Researcher: The target is diaminohydroxyphosphoribosylaminopyrimidine deaminase from Alphaproteobacteria: MPKLKADEFYMRRALELAQAQLGRTEPNPAVGCVLVRKGAIVGEGVTADGGRPHAETQAIKMAGSRAQQATAYVTLEPCSHYGQTPPCAKALIEAGIARCVIACIDPYPQVNWRGAALLQESGIDTVIGCCENEALELNAKFFKQVLAK

The starting antibody Fv, with its heavy chain (HC) and light chain (LC) each numbered sequentially, is: VH: DVQLQESGPSLVKPSQTLSLTCSVTGDSVTNNGWSWIRKFPGNRLEYMGYVHFSGSTRYNPSLKSRISITRDTSKNQYYLDLNSVTTEDTATYYCANLQLAYWGQGTLVTVSA VL: DIVLTQSPATLSVTPGNSVSLSCRASQSVAFMLHWYQQKSHESPRLLIKAADILDSGIPSRFSGSGSGTDFTLSINSVETEDFGMYFCQQDTKQQRTFGGGTKLEIK

Backbone model:
């Protein structure tokens, strides 16, 4: 399967996971994450009720050692800052992923592009914009709330 | 609040490099992304590109081989270099933040023999 | 590139009347469409973010609407200070582009 077609296929799976959680994660966005290795999904995650745990953390936990050299498909830019848990961008780096495909960038100024930059600086092949409009529309309420501030 | 000011020559000869400076106050060039935009005679606006706070750049594909955007964090400035200019590059050049919410006053650059 | 087509190119209006300016995108930009005003000898001024969010300090007579490909900027009761150029701009991962502008002038 051509890389572009495969990326959209797995990203749409991540979007489906996130869609199922929409309305249950507020004030946090609904995020989906799918980890793929050698053409197979090895981990999936979605923002849990109330926002924690994050999609990426769940997907990594499910994949275990199979996250090594996987491609991550994430519907929103992985966070780069510490909160109650380590940053998701750092978690993906520590899991040893080789490639990260991001649908859309986080609208918060303090995280905007920082997660993507962290992944790129660590040598992870980072692609941005896959299914971007669908990802924007999924979390439109969250984006507009952030942009209005 | 954030303020931006363009500086550089107002006249550049064809085939030369157009070089402009944007001085930023009220924020650090490492805390945001920073853009260059130009407005041609006839009111057409063109987004030229940006430098990300990580130092990575993204350029308008139509300018990709000729444009460079760099920064100097010690001076809190960022720069536009546009190589091999022609009279078609005559425009008012603006610096702005990545979000295009804060703009410099603009500087007219005429490319003429 | 995503082409933004603004219409009309010029709009003549008597102060006190209301107007609507159109911006149509060649493909969906979701809600990531912004509006700017530029008066003679001034820099562009952000008016509306994300289709319908008024920027801080912008008078409430300005409003925006639309999604996808069809967007409108409305000005209720135009004031003399409102004359000038209006541009839409899309902010998706594709190359950022501006519309060709609408000139709002006194009738």

Modeller: All structures and mutation effects here are computed predictions, not measurements.

Researcher: What does LC T92K do?

Modeller: It is predicted to be strongly deleterious. LC T92, in CDR-L3, only grazes target E132 and N133, and with lysine the complex cannot be placed reliably. A long, charged side chain may fit poorly here, despite the nearby glutamate.

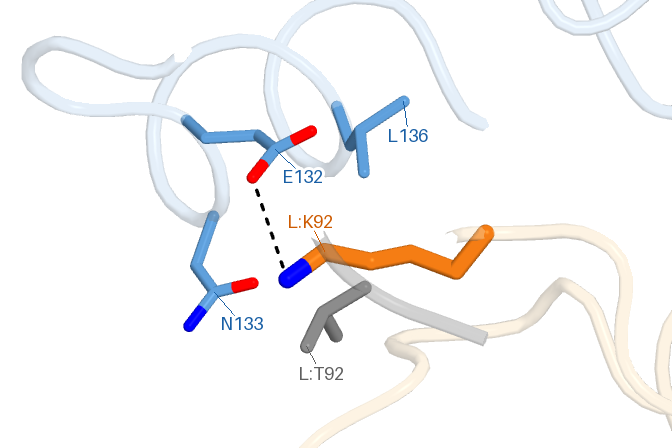
LC T92K beside target E132, N133 and L136, with the old side chain in gray, the new one in orange and target residues in blue. Only one of the repeated predictions is pictured each time, with dashes for its possible hydrogen bonds; the text counts only contacts that most of the models share.

Researcher: And LC F31A, in CDR-L1?

Modeller: That mutation is also predicted to be strongly deleterious. The phenylalanine rests against L136, A140, F143 and K144 on a target helix, whereas alanine yields no dependable binding mode. A methyl group presumably cannot cover this largely hydrophobic patch.

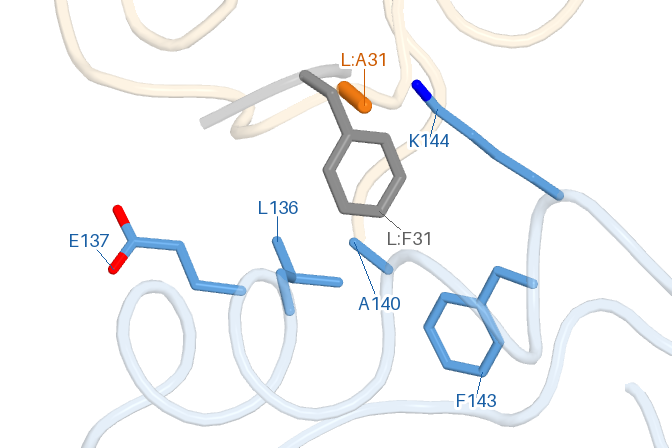
LC F31A with target L136, E137, A140, F143 and K144.

Researcher: What about HC T30I/S56K together with LC T92R?

Modeller: The combination is predicted to be highly deleterious, leaving the complex's arrangement uncertain. In the baseline, HC T30 in CDR-H1 brushes target R114, HC S56 in CDR-H2 brushes target Q120, and LC T92 skims target E132 and N133. Arginine may share lysine's difficulty at LC 92, but the three effects cannot be separated.

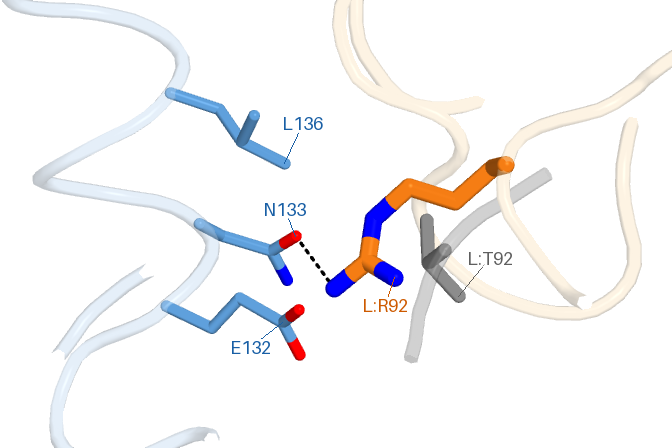
LC T92R with target E132, N133 and L136.

Researcher: How does LC F31P fare?

Modeller: A large deleterious effect is predicted. As with alanine, no convincing complex forms once the ring leaves target L136, A140, F143 and K144. Proline also constrains the backbone, but the lost aromatic surface could explain both results.

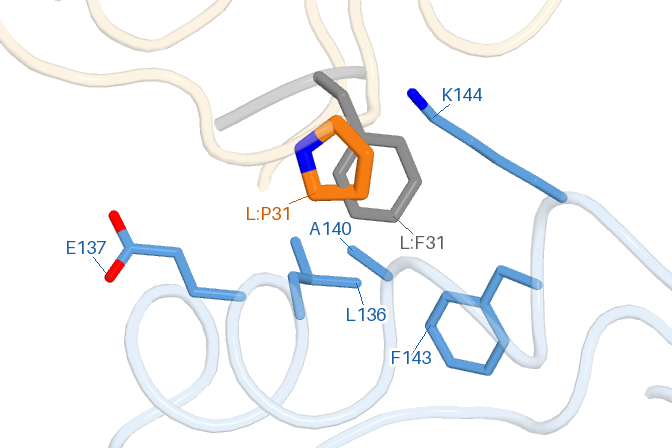
LC F31P with target L136, E137, A140, F143 and K144.

Researcher: What happens with LC S28A?

Modeller: It is predicted to be neutral, so the baseline stays. This CDR-L1 residue hydrogen-bonds to target N133 through the backbone, which alanine does equally well. Elsewhere, LC Q94 picks up target W113 and I128, while HC F53 loses target N112 and W113.

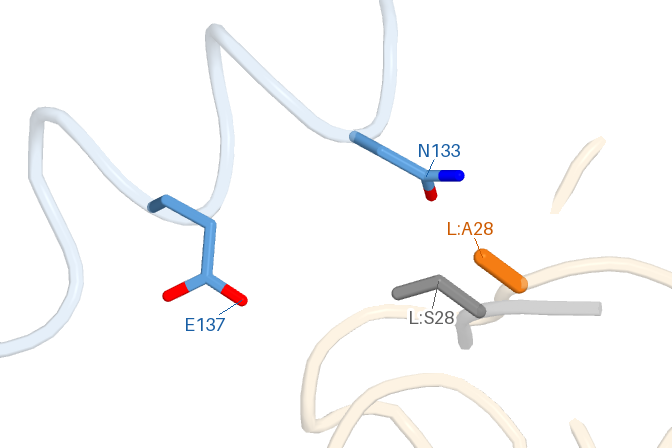
LC S28A with target N133 and E137.

Researcher: And LC A30P, in the same loop?

Modeller: The prediction is neutral. Alanine sits against target L136 and E137; proline keeps both and reaches target N133, while HC N31 gains a backbone hydrogen bond to target R114. These additions bring no clear advantage, and alanine stays.

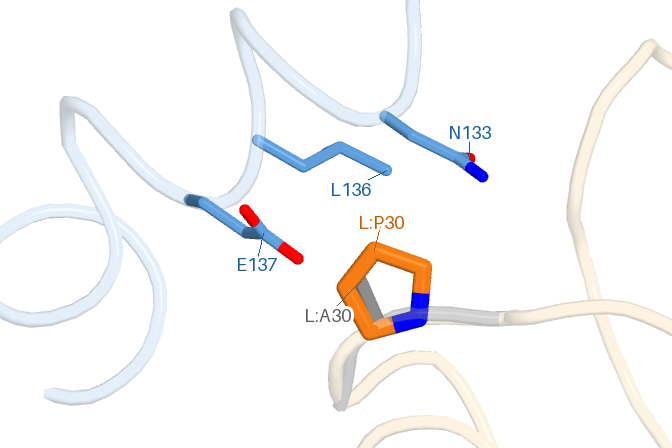
LC A30P with target N133, L136 and E137.

Researcher: What about LC Q94G, in CDR-L3?

Modeller: This mutant is predicted to be neutral too. Glutamine and glycine both make only glancing contact with target E132, suggesting that the side chain contributes little in this baseline. HC F53 loses target N112 without apparent cost.

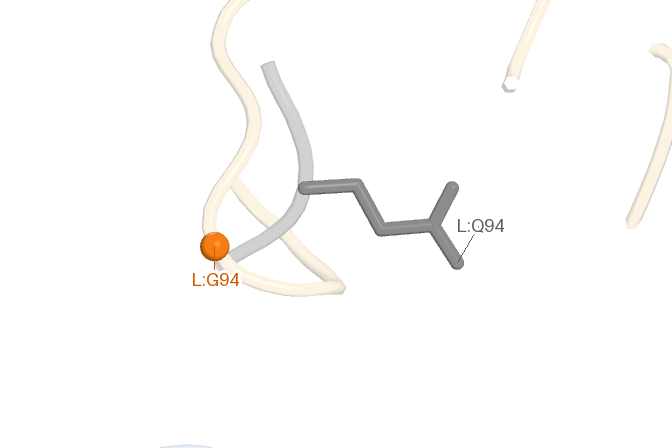
LC Q94G, with no target residue close enough to draw.

Researcher: What is the effect of LC S28I?

Modeller: Neutral, by prediction. Isoleucine preserves the backbone hydrogen bond to target N133 and also leans against that residue, while HC F53 again loses target N112. Serine, alanine and isoleucine perform alike, as expected for a contact made by the main chain. The baseline keeps serine.

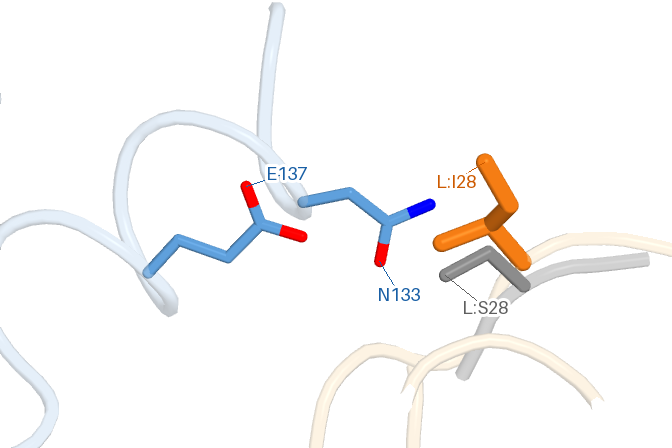
LC S28I with target N133 and E137.

Researcher: And LC A30V?

Modeller: It is predicted to be beneficial and becomes the baseline. Valine adds target N133 to alanine's contacts with L136 and E137. HC N31 gains a backbone hydrogen bond to target R114, and HC F53 loses target N112. Valine's branched shape may fit the helix surface more snugly, but proline makes the same gains, so contacts alone do not explain the benefit.

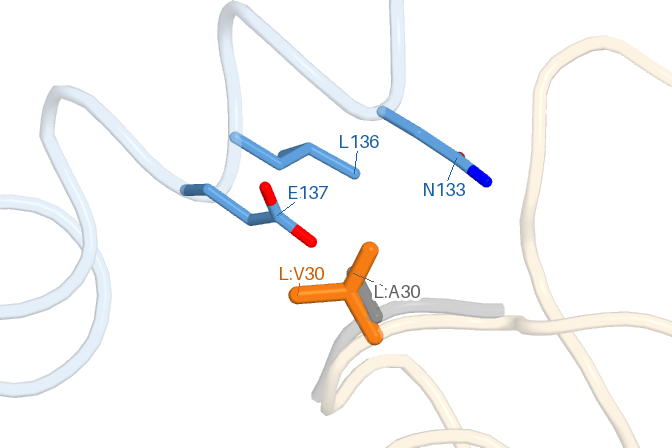
LC A30V with target N133, L136 and E137.

Researcher: What does HC G33F/H52S/R58Y do on that baseline?

Modeller: Together they are predicted to be beneficial, and all three carry forward. In CDR-H1, HC G33 has no consistent target contact, whereas phenylalanine lies against target W113 and R114. In CDR-H2, HC H52 gives up target W113, and its serine replacement just grazes target E121. Neither arginine nor tyrosine at HC 58 engages the target steadily.

The interface also rearranges. HC F53 gains target L118, HC L98 gains target W113, and HC S56 hydrogen-bonds to target E121. LC S28 and K93 lose their backbone hydrogen bonds to target N133 and E132, respectively, and LC K93 leaves target G129. The smaller serine may make room for the new ring to meet the tryptophan, but no mutant isolates any one mutation.

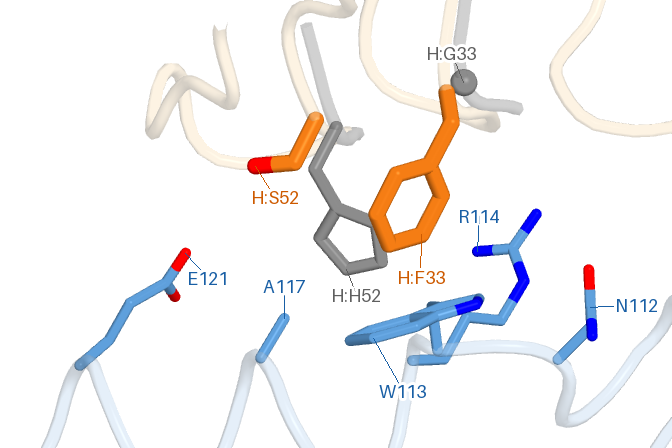
HC H52S and G33F with target N112, W113, R114, A117 and E121, the old binder superimposed on the new pose.

Researcher: What about LC V30Y?

Modeller: Tyrosine is predicted to be strongly deleterious, so valine stays. Valine nestles against target N133, L136 and E137, while the mutant has no reliable pose. Since alanine, proline and valine all fit, the aromatic ring is probably too large.

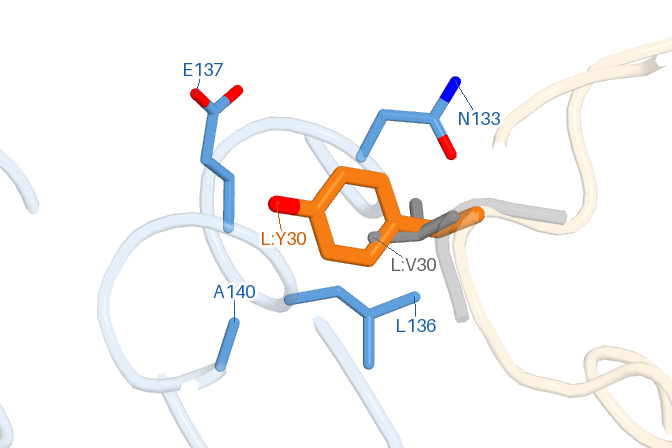
LC V30Y with target N133, L136, E137 and A140.

Researcher: How does LC T92I turn out?

Modeller: It is predicted to be beneficial and joins the baseline. Threonine now only skims target E132 and L136, whereas isoleucine packs against both, although LC V30 loses target E137. Isoleucine keeps threonine's branching but replaces its hydroxyl with hydrocarbon, which plausibly suits the leucine and the glutamate's aliphatic stem. Given the lysine result, this site seems to prefer compact nonpolar bulk to a long positive side chain.

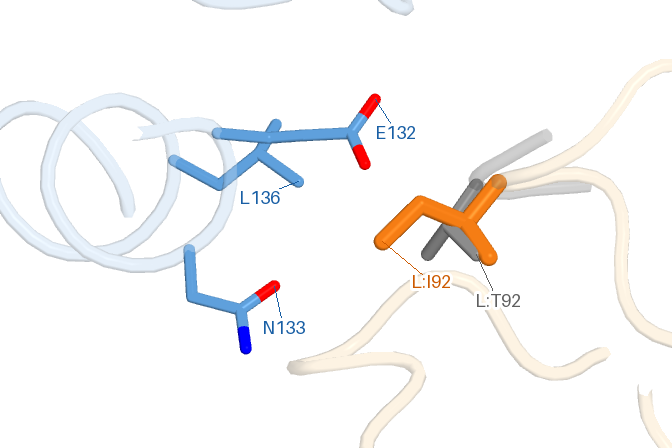
LC T92I with target E132, N133 and L136.

Researcher: And HC L98F, in CDR-H3?

Modeller: A strongly deleterious effect is predicted, and leucine stays. Leucine contacts target W113; phenylalanine keeps that contact and adds target N112, but HC F53 loses target L118. The larger ring may displace the neighboring loops, though these modest contact changes do not fully explain so large a penalty.

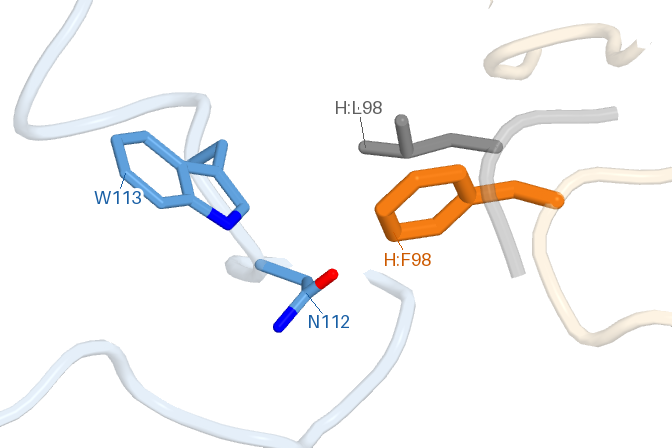
HC L98F with target N112 and W113.

Researcher: What does LC D55E change?

Modeller: It is predicted to be neutral. Neither acid at this CDR-L2 position makes a lasting target contact, and the charge is unchanged. The baseline keeps aspartate.

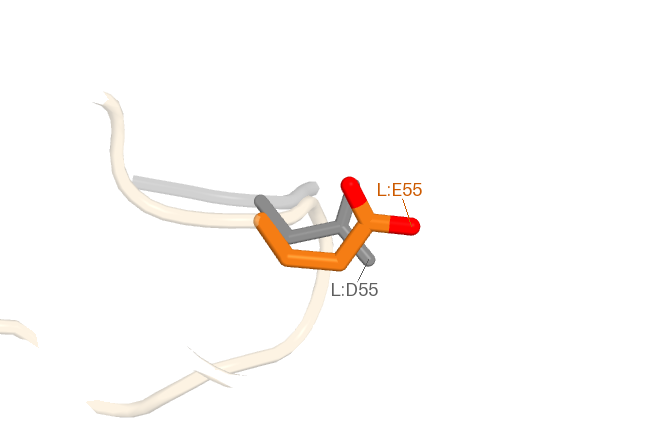
LC D55E, with no target residue near enough to show.

Researcher: And LC Q94M?

Modeller: That mutation is predicted to be deleterious, so glutamine stays. Unlike in the baseline used for the glycine mutant, LC Q94 now rests on target W113. Methionine does too, so the contacts leave the loss unexplained.

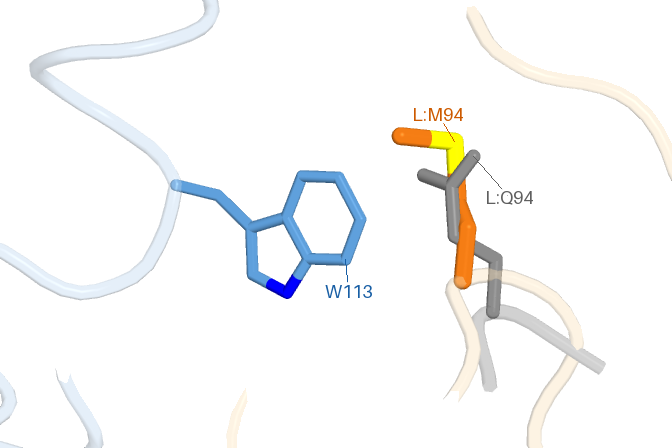
LC Q94M with target W113.

Researcher: Which design comes out best overall?

Modeller: The one carrying HC G33F/H52S/R58Y and LC A30V/T92I, with a confidently modelled interface predicted to be far better than the starting one: VH: DVQLQESGPSLVKPSQTLSLTCSVTGDSVTNNFWSWIRKFPGNRLEYMGYVSFSGSTYYNPSLKSRISITRDTSKNQYYLDLNSVTTEDTATYYCANLQLAYWGQGTLVTVSA VL: DIVLTQSPATLSVTPGNSVSLSCRASQSVVFMLHWYQQKSHESPRLLIKAADILDSGIPSRFSGSGSGTDFTLSINSVETEDFGMYFCQQDIKQQRTFGGGTKLEIK

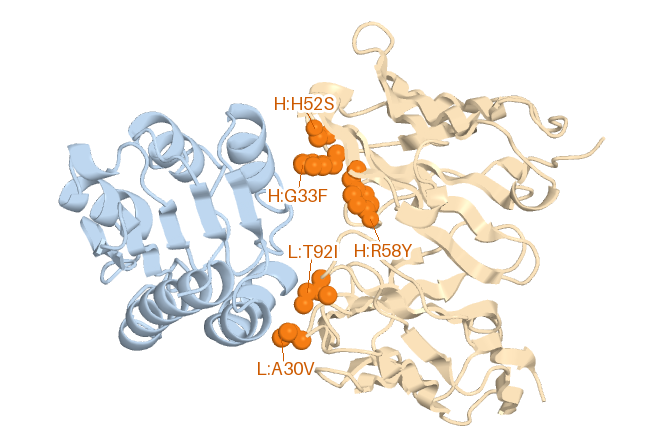
The final complex, with the target in pale blue, the binder in pale orange and side chains that differ from the start as orange spheres.

Researcher: What does this target want from a binder?

Modeller: The predictions favor nonpolar cover of two patches, bordered by polar contacts. On the helical patch, they favor aromatic LC F31 against target L136, A140, F143 and K144, with compact, branched LC V30 and I92 also meeting target L136. LC I53 covers target K144, L147 and A148. Around these, LC D52 and K93 form salt bridges with target K144 and E132, respectively, and LC K49 hydrogen-bonds to the backbone of target L147.

On the other patch, they favor surrounding the target's loop residue W113 with HC F33, HC L98 and LC Q94, while HC F53 lies on target R114, A117 and L118. Hydrogen bonds link HC N31 and N32 to target R114, HC S54 to target E121, and HC Q99 to target N112, though these residues are not probed by mutation.

LC 28 and 55 tolerate the substitutions tried. The predictions argue against removing the ring at LC 31, adding one at LC 30 or HC 98, placing a long positive side chain at LC 92, or putting methionine at LC 94.